Engineer: The target is a DUF2591 domain-containing protein from the Pseudomonas aeruginosa group, and the binder is a nanobody.

Target sequence: MALHGSMVEVRASDLEGVALDWAVANAKTGKVLVFPEGEHFPPDGSISLNDDDFTLWLNDGEGDSEWWSPSTLWSQCGPLLDEHILSLRVAVEPKAGWEAVGGVKYSATAKDRDGCEKMAFGDTRMVATCRAVVEAELGALVSVPAELLC

Starting nanobody: QVQLQESGGGLVQAGGSLRLSCAASGRTSSIFSMGWFRQAPGKEREFVATIILSSGSAYYTDSVKGRFTISRDNAKNTVYLQMNSLKPDDTAVYYCAANVNPGKIYRTAGKYNYWGQGTQVTVSS

Modelled complex:
């Protein structure tokens, strides 16, 4: 049984996995579609959610699709970086070892529509990039389907 | 390097059922998804159903949704097409196809990498 309708507000800085990828899709296209069925194919470049298995798909306008996962696929993250990102850096640890975090983090800076810079962090460059794009386009709090947070 | 063999076709009365099988051999670990296409005389090969082998997620053309079910048994490297409530319009040669491109779902026949020889399904009125 597919569950529909529940939206949960999440900080952009906390998004990960498919919820982050969904938020990037929403930022990019303004609307994540229902996974296509039937004779009418969604437009080239649209992104659909399959609510049976909670996977995201980038459509080609001819009925074919590929996984949408810009947080893990450079072929999808790269264009986002080129279009939106002002800087992408290794984050500086403030003290020896960054004991609470445990690893090297990355920061990405994007500019929102008002010209304000938005900085986000992630364990990978792609996650930092995706979070920065989401925050710049959708704001610090983002509504996502609750099913994607499990 | 992948070979596909369909079986289970035959003659059936309208309203009846058939189950098609497609056994894959060779480099089966390279297969991302498998699908079924059909071709009636004088028509182009058309998409019926596809399944992602790792997740079991399945996708159907509208005319078969609710009547046909695609499934897989990864231990046997086999996919099935359970066809219920068959109609004369379902009469065709059914072809199994394998896609070895990770993260792709294809309804376009020309994008599938490997094909079986086909099995005839005939639905009498």
């Amino acid at each position: 049984m597919a569950l529909h309708g529940s939206m949960v507000e999440v900080r952009a800085s906390d998004l990960e996995g498919v919820a982050l990828d969904w938020a990037v899709a929403n930022a990019k296209t303004g609307k994540v579609l229902v996974f296509p069925e039937g004779e009418h194919f969604p437009p080239d470049g649209s992104i659909s959610l399959n609510d049976d298995d909670f996977t995201l798909w980038l459509n080609d306008g001819e009925g074919d699709s590929e996984w949408w996962s810009p947080s893990t696929l450079w072929s999808q993250c790269g264009p986002l970086l080129d279009e939106h990102i002002l800087s992408l850096r290794v984050a500086v640890e403030p003290k020896a070892g960054w004991e609470a975090v445990g690893g090297v983090k990355y920061s990405a800076t994007a500019k929102d529509r008002d010209g304000c810079e938005k900085m986000a962090f992630g364990d990978t460059r792609m996650v930092a990039t995706c979070r920065a794009v989401v925050e710049a386009e959708l704001g610090a709090l983002v509504s996502v389907p609750a099913e994607l947070l499990c | 390097q992948v070979q596909l063999q369909e079986s289970g076709g035959g003659l059936v009365q309208a309203g009846g059922s058939l189950r098609l099988s497609c056994a894959a051999s060779g480099r089966t670990s390279s297969i991302f998804s498998m699908g079924w296409f059909r071709q009636a005389p004088g028509k182009e090969r058309e998409f019926v159903a596809t399944i992602i082998l790792s997740s079991g997620s399945a996708y159907y053309t509208d005319s078969v949704k609710g009547r046909f079910t695609i499934s897989r048994d990864n231990a046997k490297n086999t996919v099935y097409l359970q066809m219920n409530s068959l109609k004369p319009d379902d009469t065709a040669v059914y072809y199994c196809a394998a896609n070895v491109n990770p993260g792709k779902i294809y309804r376009t026949a020309g994008k599938y990498n490997y094909w079986g020889q086909g099995t005839q399904v005939t639905v009498s009125s």

With each chain numbered sequentially, what does the site look like?

Analyst: Its strands and loops present aromatic side chains, including Phe35, Trp57 and Trp67, among acidic ones such as Asp64 and Glu66. All structures and binding effects here are computed estimates, untested by experiment.

Engineer: What does Ser57Asp/Ile105Ser/Thr108Arg do to the nanobody?

Analyst: This variant is expected to be a much weaker binder. In the parent sequence, Ile105 rests against target Trp57, while Ser57 and Thr108 hydrogen-bond to target Asp53 and Asp64. No reliable pose emerges, so the cause is unresolved.

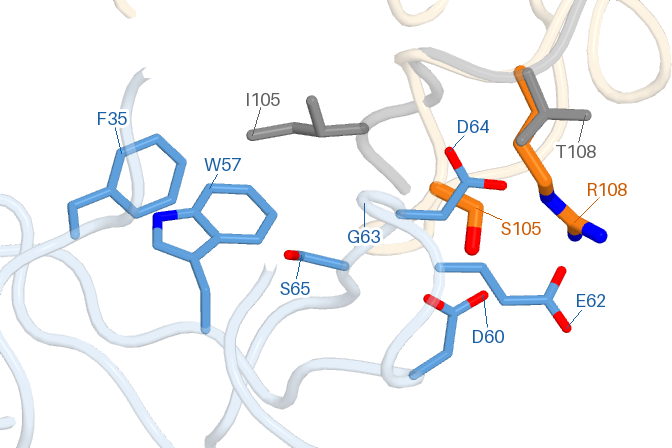
Ile105Ser/Thr108Arg overlaid on the parent pose near target Trp57 and Asp64, with old side chains gray, new ones orange and target residues blue. These views use one predicted model apiece and draw its polar contacts as dashes; the discussion ignores those that don't recur across predictions.

Engineer: And Gly103Val/Arg107Gln, in CDR3?

Analyst: A much weaker binder is expected. In the parent sequence, Gly103 pairs backbones with target Trp67, and Arg107 contacts target Pro36, Gly63 and Asp64. Removing a positive charge near acidic residues may hurt, but the variant's placement is uncertain.

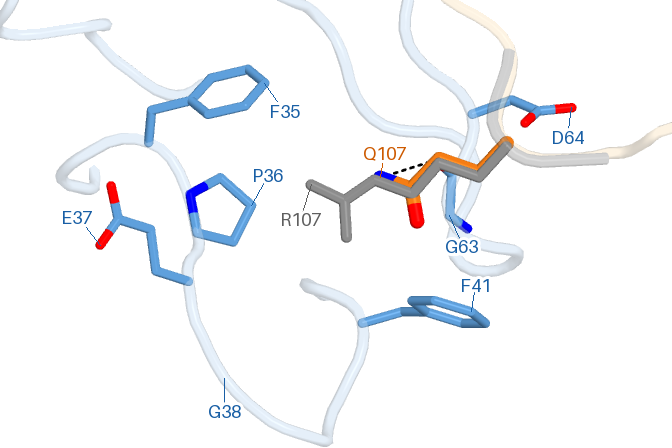
Arg107Gln near target Pro36, Gly63 and Asp64.

Engineer: What about Phe32Val/Ile105Asn?

Analyst: It too is expected to be a far weaker binder. Binder Phe32 and Ile105 lie against target Trp67 and Trp57, respectively. Smaller or polar replacements plausibly cover those rings poorly, though there is no dependable model of the new contacts.

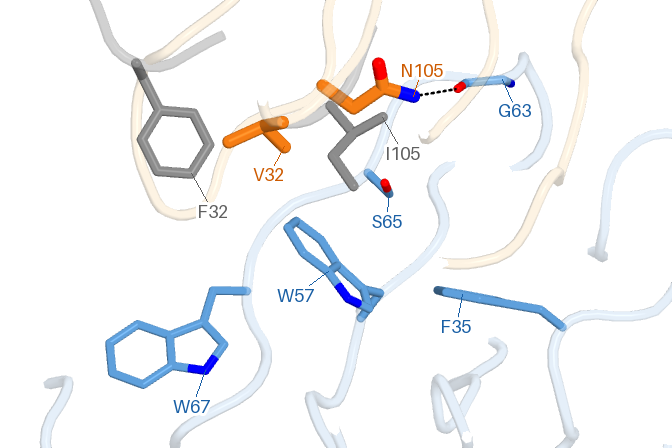
Phe32Val/Ile105Asn with target Trp57 and Trp67.

Engineer: How does Ser55Phe/Lys104Thr/Tyr106Arg fare?

Analyst: The expectation is a much weaker binder, so the parent sequence stays. Its Lys104 forms a salt bridge with target Glu66, Tyr106 leans on target Asp64, and Ser55 grazes target Asp53. Threonine cannot keep that bridge, but the variant has no trustworthy pose to interpret.

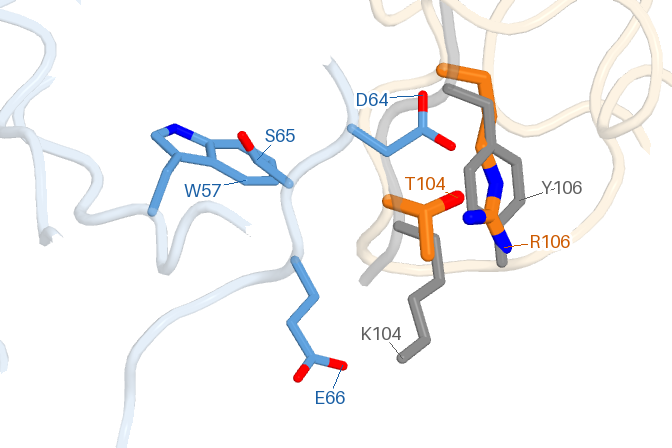
Lys104Thr/Tyr106Arg beside target Asp64 and Glu66.

Engineer: What happens with Ser57Gly/Tyr59Phe/Gly103Arg?

Analyst: It is expected to be a much stronger binder and becomes the parent sequence. In CDR2, Gly57 gives up the hydrogen bond to target Asp53. Phe59 loses its hydrogen bond to target Asn50 but adds Trp57 to its packing against Phe35 and Asn50. Arg103 keeps the backbone bond to target Trp67 and now also lies against it.

Elsewhere, the binder's Ala58 backbone bonds to target Asn50, its Lys65 switches salt bridges from target Glu37 to Asp51, and its Phe32 leaves target Trp67. Better aromatic packing may explain the gain, but the mutations share the credit.

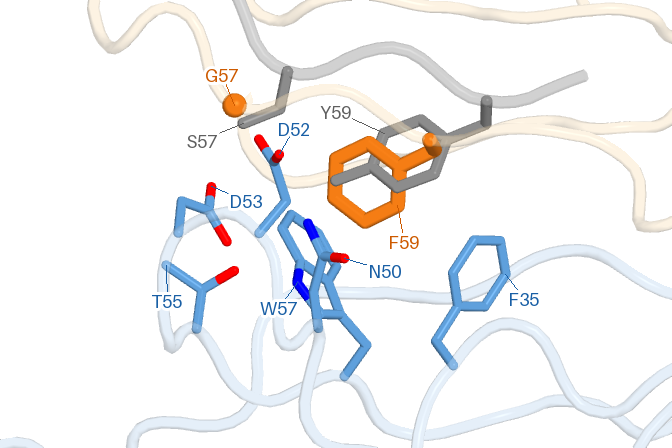
Ser57Gly/Tyr59Phe among target Phe35, Asn50, Asp53 and Trp57.

Engineer: From there, what about Gly56Tyr/Arg107Ser?

Analyst: That is expected to make a far weaker binder. Binder position 56 has no lasting contact either way. Ser107 still bonds to target Gly63 and Asp64 but loses arginine's packing against Phe35 and Phe41, suggesting that reach matters.

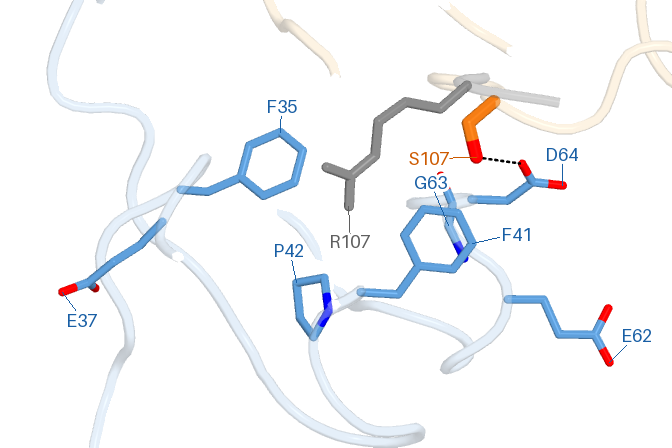
Arg107Ser near target Phe35, Phe41 and Gly63.

Engineer: And Ile52Met/Ile105Val?

Analyst: A weaker binder is expected. Val105 preserves both the packing against target Trp57 and the backbone bond to Ser65. Met52 loses contact with that tryptophan, so isoleucine's branched shape may fit better.

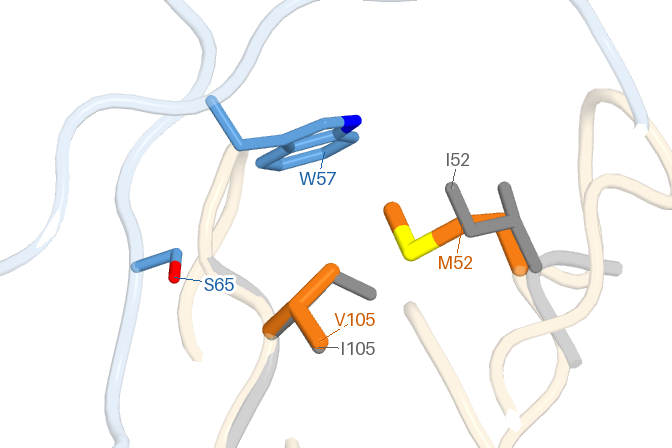
Ile52Met/Ile105Val with target Trp57 and Ser65.

Engineer: What does Arg103Gly/Asn113Asp do?

Analyst: It is expected to be a weaker binder, with some doubt, and is not kept. Gly103 retains the backbone bond to target Trp67 but loses the packing, while binder Phe32 returns to that residue, perhaps compensating. Binder position 113 makes no steady contact in either form.

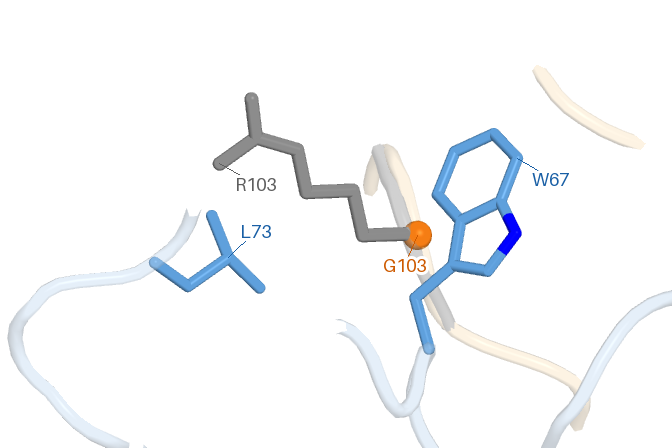
Arg103Gly beside target Trp67 and Leu73.

Engineer: How about Phe32Tyr/Ala109Pro?

Analyst: This pair is expected to give a stronger binder, and both mutations carry forward. Tyr32 only brushes target Trp57, where phenylalanine has no stable contact, and neither residue at binder position 109 engages the target. The contacts do not explain the gain.

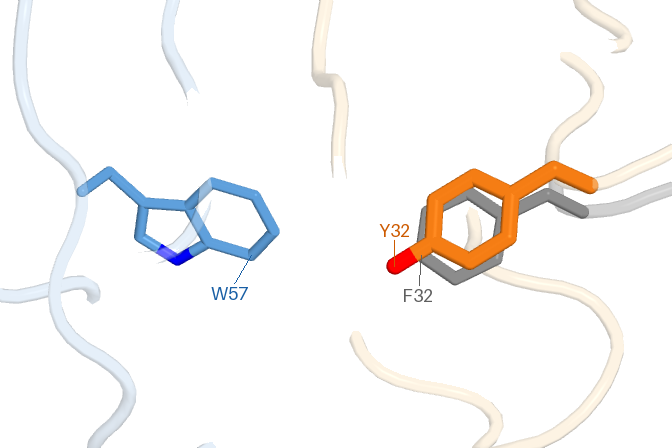
Phe32Tyr near target Trp57.

Engineer: What about Ile105Leu/Thr108Leu/Gly110Asn?

Analyst: The variant is expected to be a much weaker binder. In the parent sequence, Ile105 contacts target Trp57 and Ser65, Thr108 bonds to target Asp64, and Gly110 has no steady partner. The variant cannot be placed reliably, leaving the cause open.

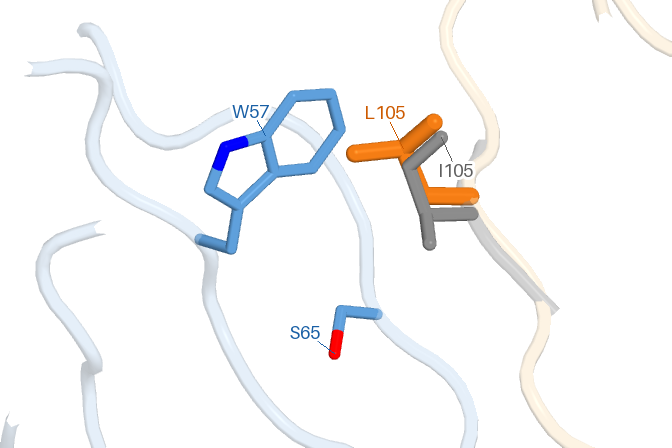
Ile105Leu overlaid on the parent pose by target Trp57 and Ser65.

Engineer: And Gly57Ala/Arg103Lys?

Analyst: A far weaker binder is expected. Lys103 keeps arginine's contacts with target Trp67. Ala57 still skims target Asp53, but neighboring binder Ala58 loses its backbone bond to target Asp52. Glycine may permit a backbone shape that favors this bond, though neither mutation is isolated.

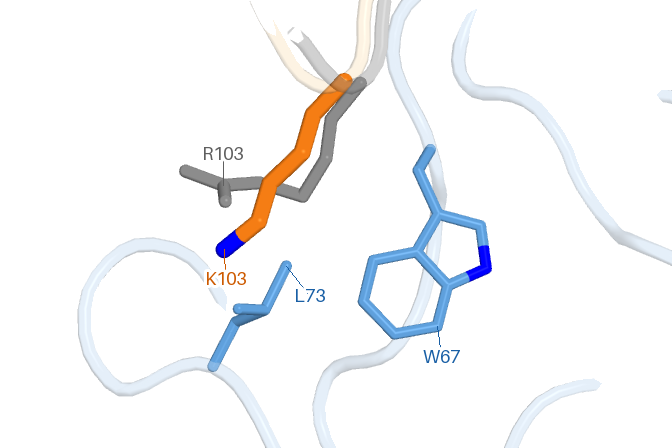
Arg103Lys with target Trp67 and Leu73.

Engineer: What comes of Tyr32Leu/Arg103Gln?

Analyst: It is expected to be a much weaker binder. Leu32 loses the faint contact with target Trp57, while Gln103 retains both backbone bonding and packing with target Trp67. These small differences hardly account for so large a drop.

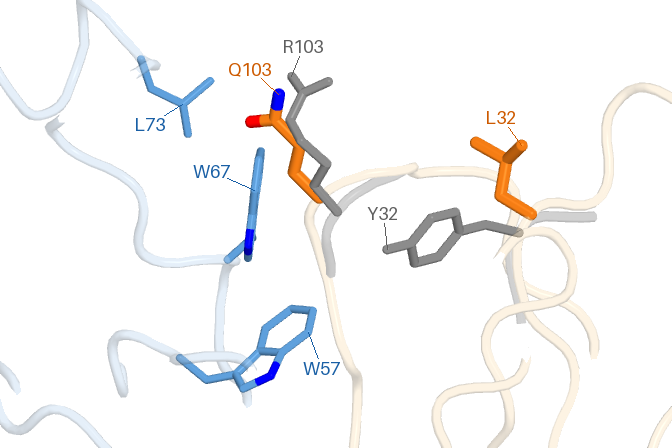
Tyr32Leu/Arg103Gln near target Trp57 and Trp67.

Engineer: How does Ile52Thr/Phe59Tyr compare?

Analyst: Against the parent sequence, it is expected to be a far weaker binder. Both positions lose contact with target Trp57, and salt bridges to target Asp51 and Glu37 disappear. Tyr59 regains its hydrogen bond to target Asn50, which apparently cannot offset those losses.

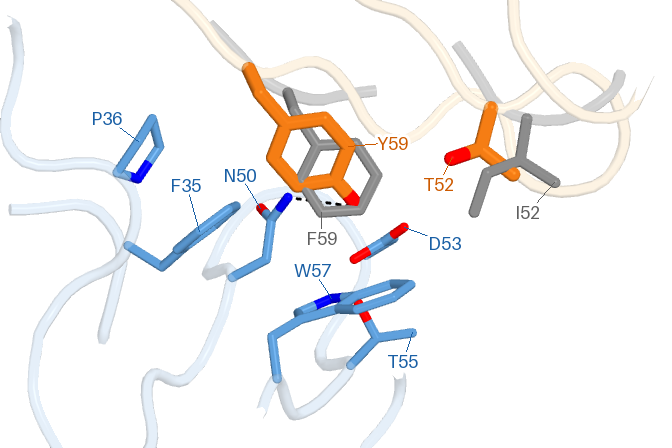
Ile52Thr/Phe59Tyr among target Phe35, Asn50 and Trp57.

Engineer: What about Pro102Tyr/Thr108Leu?

Analyst: A stronger binder is expected, and this becomes the parent sequence. Leu108 trades threonine's hydrogen bonds with target Asp64 for packing against Phe41. Binder Arg107 also loses its backbone bond to target Asp64 and gains contact with Pro42. Binder position 102 has no steady contact before or after. Nonpolar packing may outweigh the lost bonds, although Tyr102 could contribute indirectly. Leucine being acceptable here suggests that the earlier triple containing it suffers from Ile105Leu or Gly110Asn.

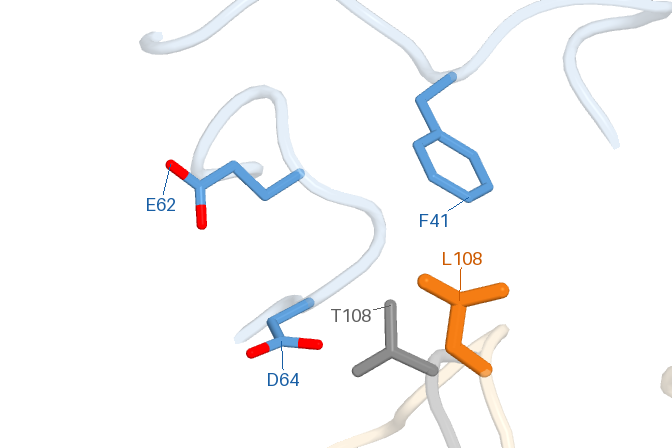
Thr108Leu beside target Phe41, Glu62 and Asp64.

Engineer: And Ile52Trp/Arg107Lys?

Analyst: That is expected to be a much weaker binder. In the parent sequence, Ile52 meets target Trp57, while Arg107 lies against target Phe35, Phe41 and Pro42, forms a salt bridge with Glu37, and hydrogen-bonds to Asn59, Gly63 and Ser65. Lysine may not sustain that network, and tryptophan may crowd the interface, but no credible pose supports either inference.

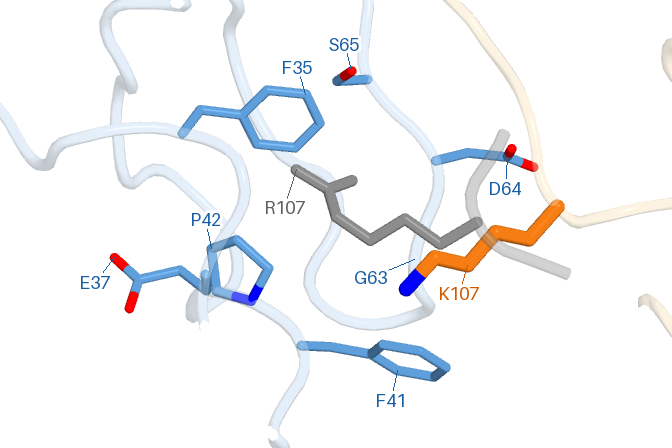
Arg107Lys among target Phe35, Glu37, Phe41 and Gly63.

Engineer: Which design is best overall?

Analyst: The one carrying Phe32Tyr/Ser57Gly/Tyr59Phe/Pro102Tyr/Gly103Arg/Thr108Leu/Ala109Pro. It is expected to be a much stronger binder than the start, and its interface is modeled with confidence.

Final nanobody: QVQLQESGGGLVQAGGSLRLSCAASGRTSSIYSMGWFRQAPGKEREFVATIILSSGGAFYTDSVKGRFTISRDNAKNTVYLQMNSLKPDDTAVYYCAANVNYRKIYRLPGKYNYWGQGTQVTVSS

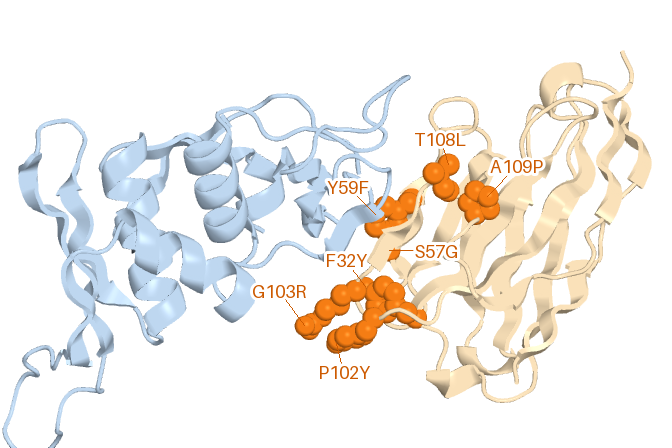
The final complex, with the target pale blue, the binder pale orange and mutated side chains as orange spheres.

Engineer: So what does this target want from a binder?

Analyst: The predictions favor nonpolar cover for its aromatic residues: binder Ile52, Phe59 and Ile105 on target Trp57, binder Phe47 and Phe59 on target Phe35, and binder Leu108 on target Phe41. They also favor backbone pairing of binder Arg103 and Ile105 with target Trp67 and Ser65.

Positive side chains suit the acidic surroundings, with binder Lys65, Lys104 and Lys111 meeting target Asp51, Glu66 and Asp64. Binder Arg107 combines charge, reach and hydrogen bonding.

The predictions argue against replacing binder Ile52, Ile105 or Arg107, or changing Gly57 and Arg103 once they are in place, even to similar residues. They also disfavor giving up packing on target Trp57 for a hydrogen bond. Because every variant combines mutations, these preferences for single positions remain inferences.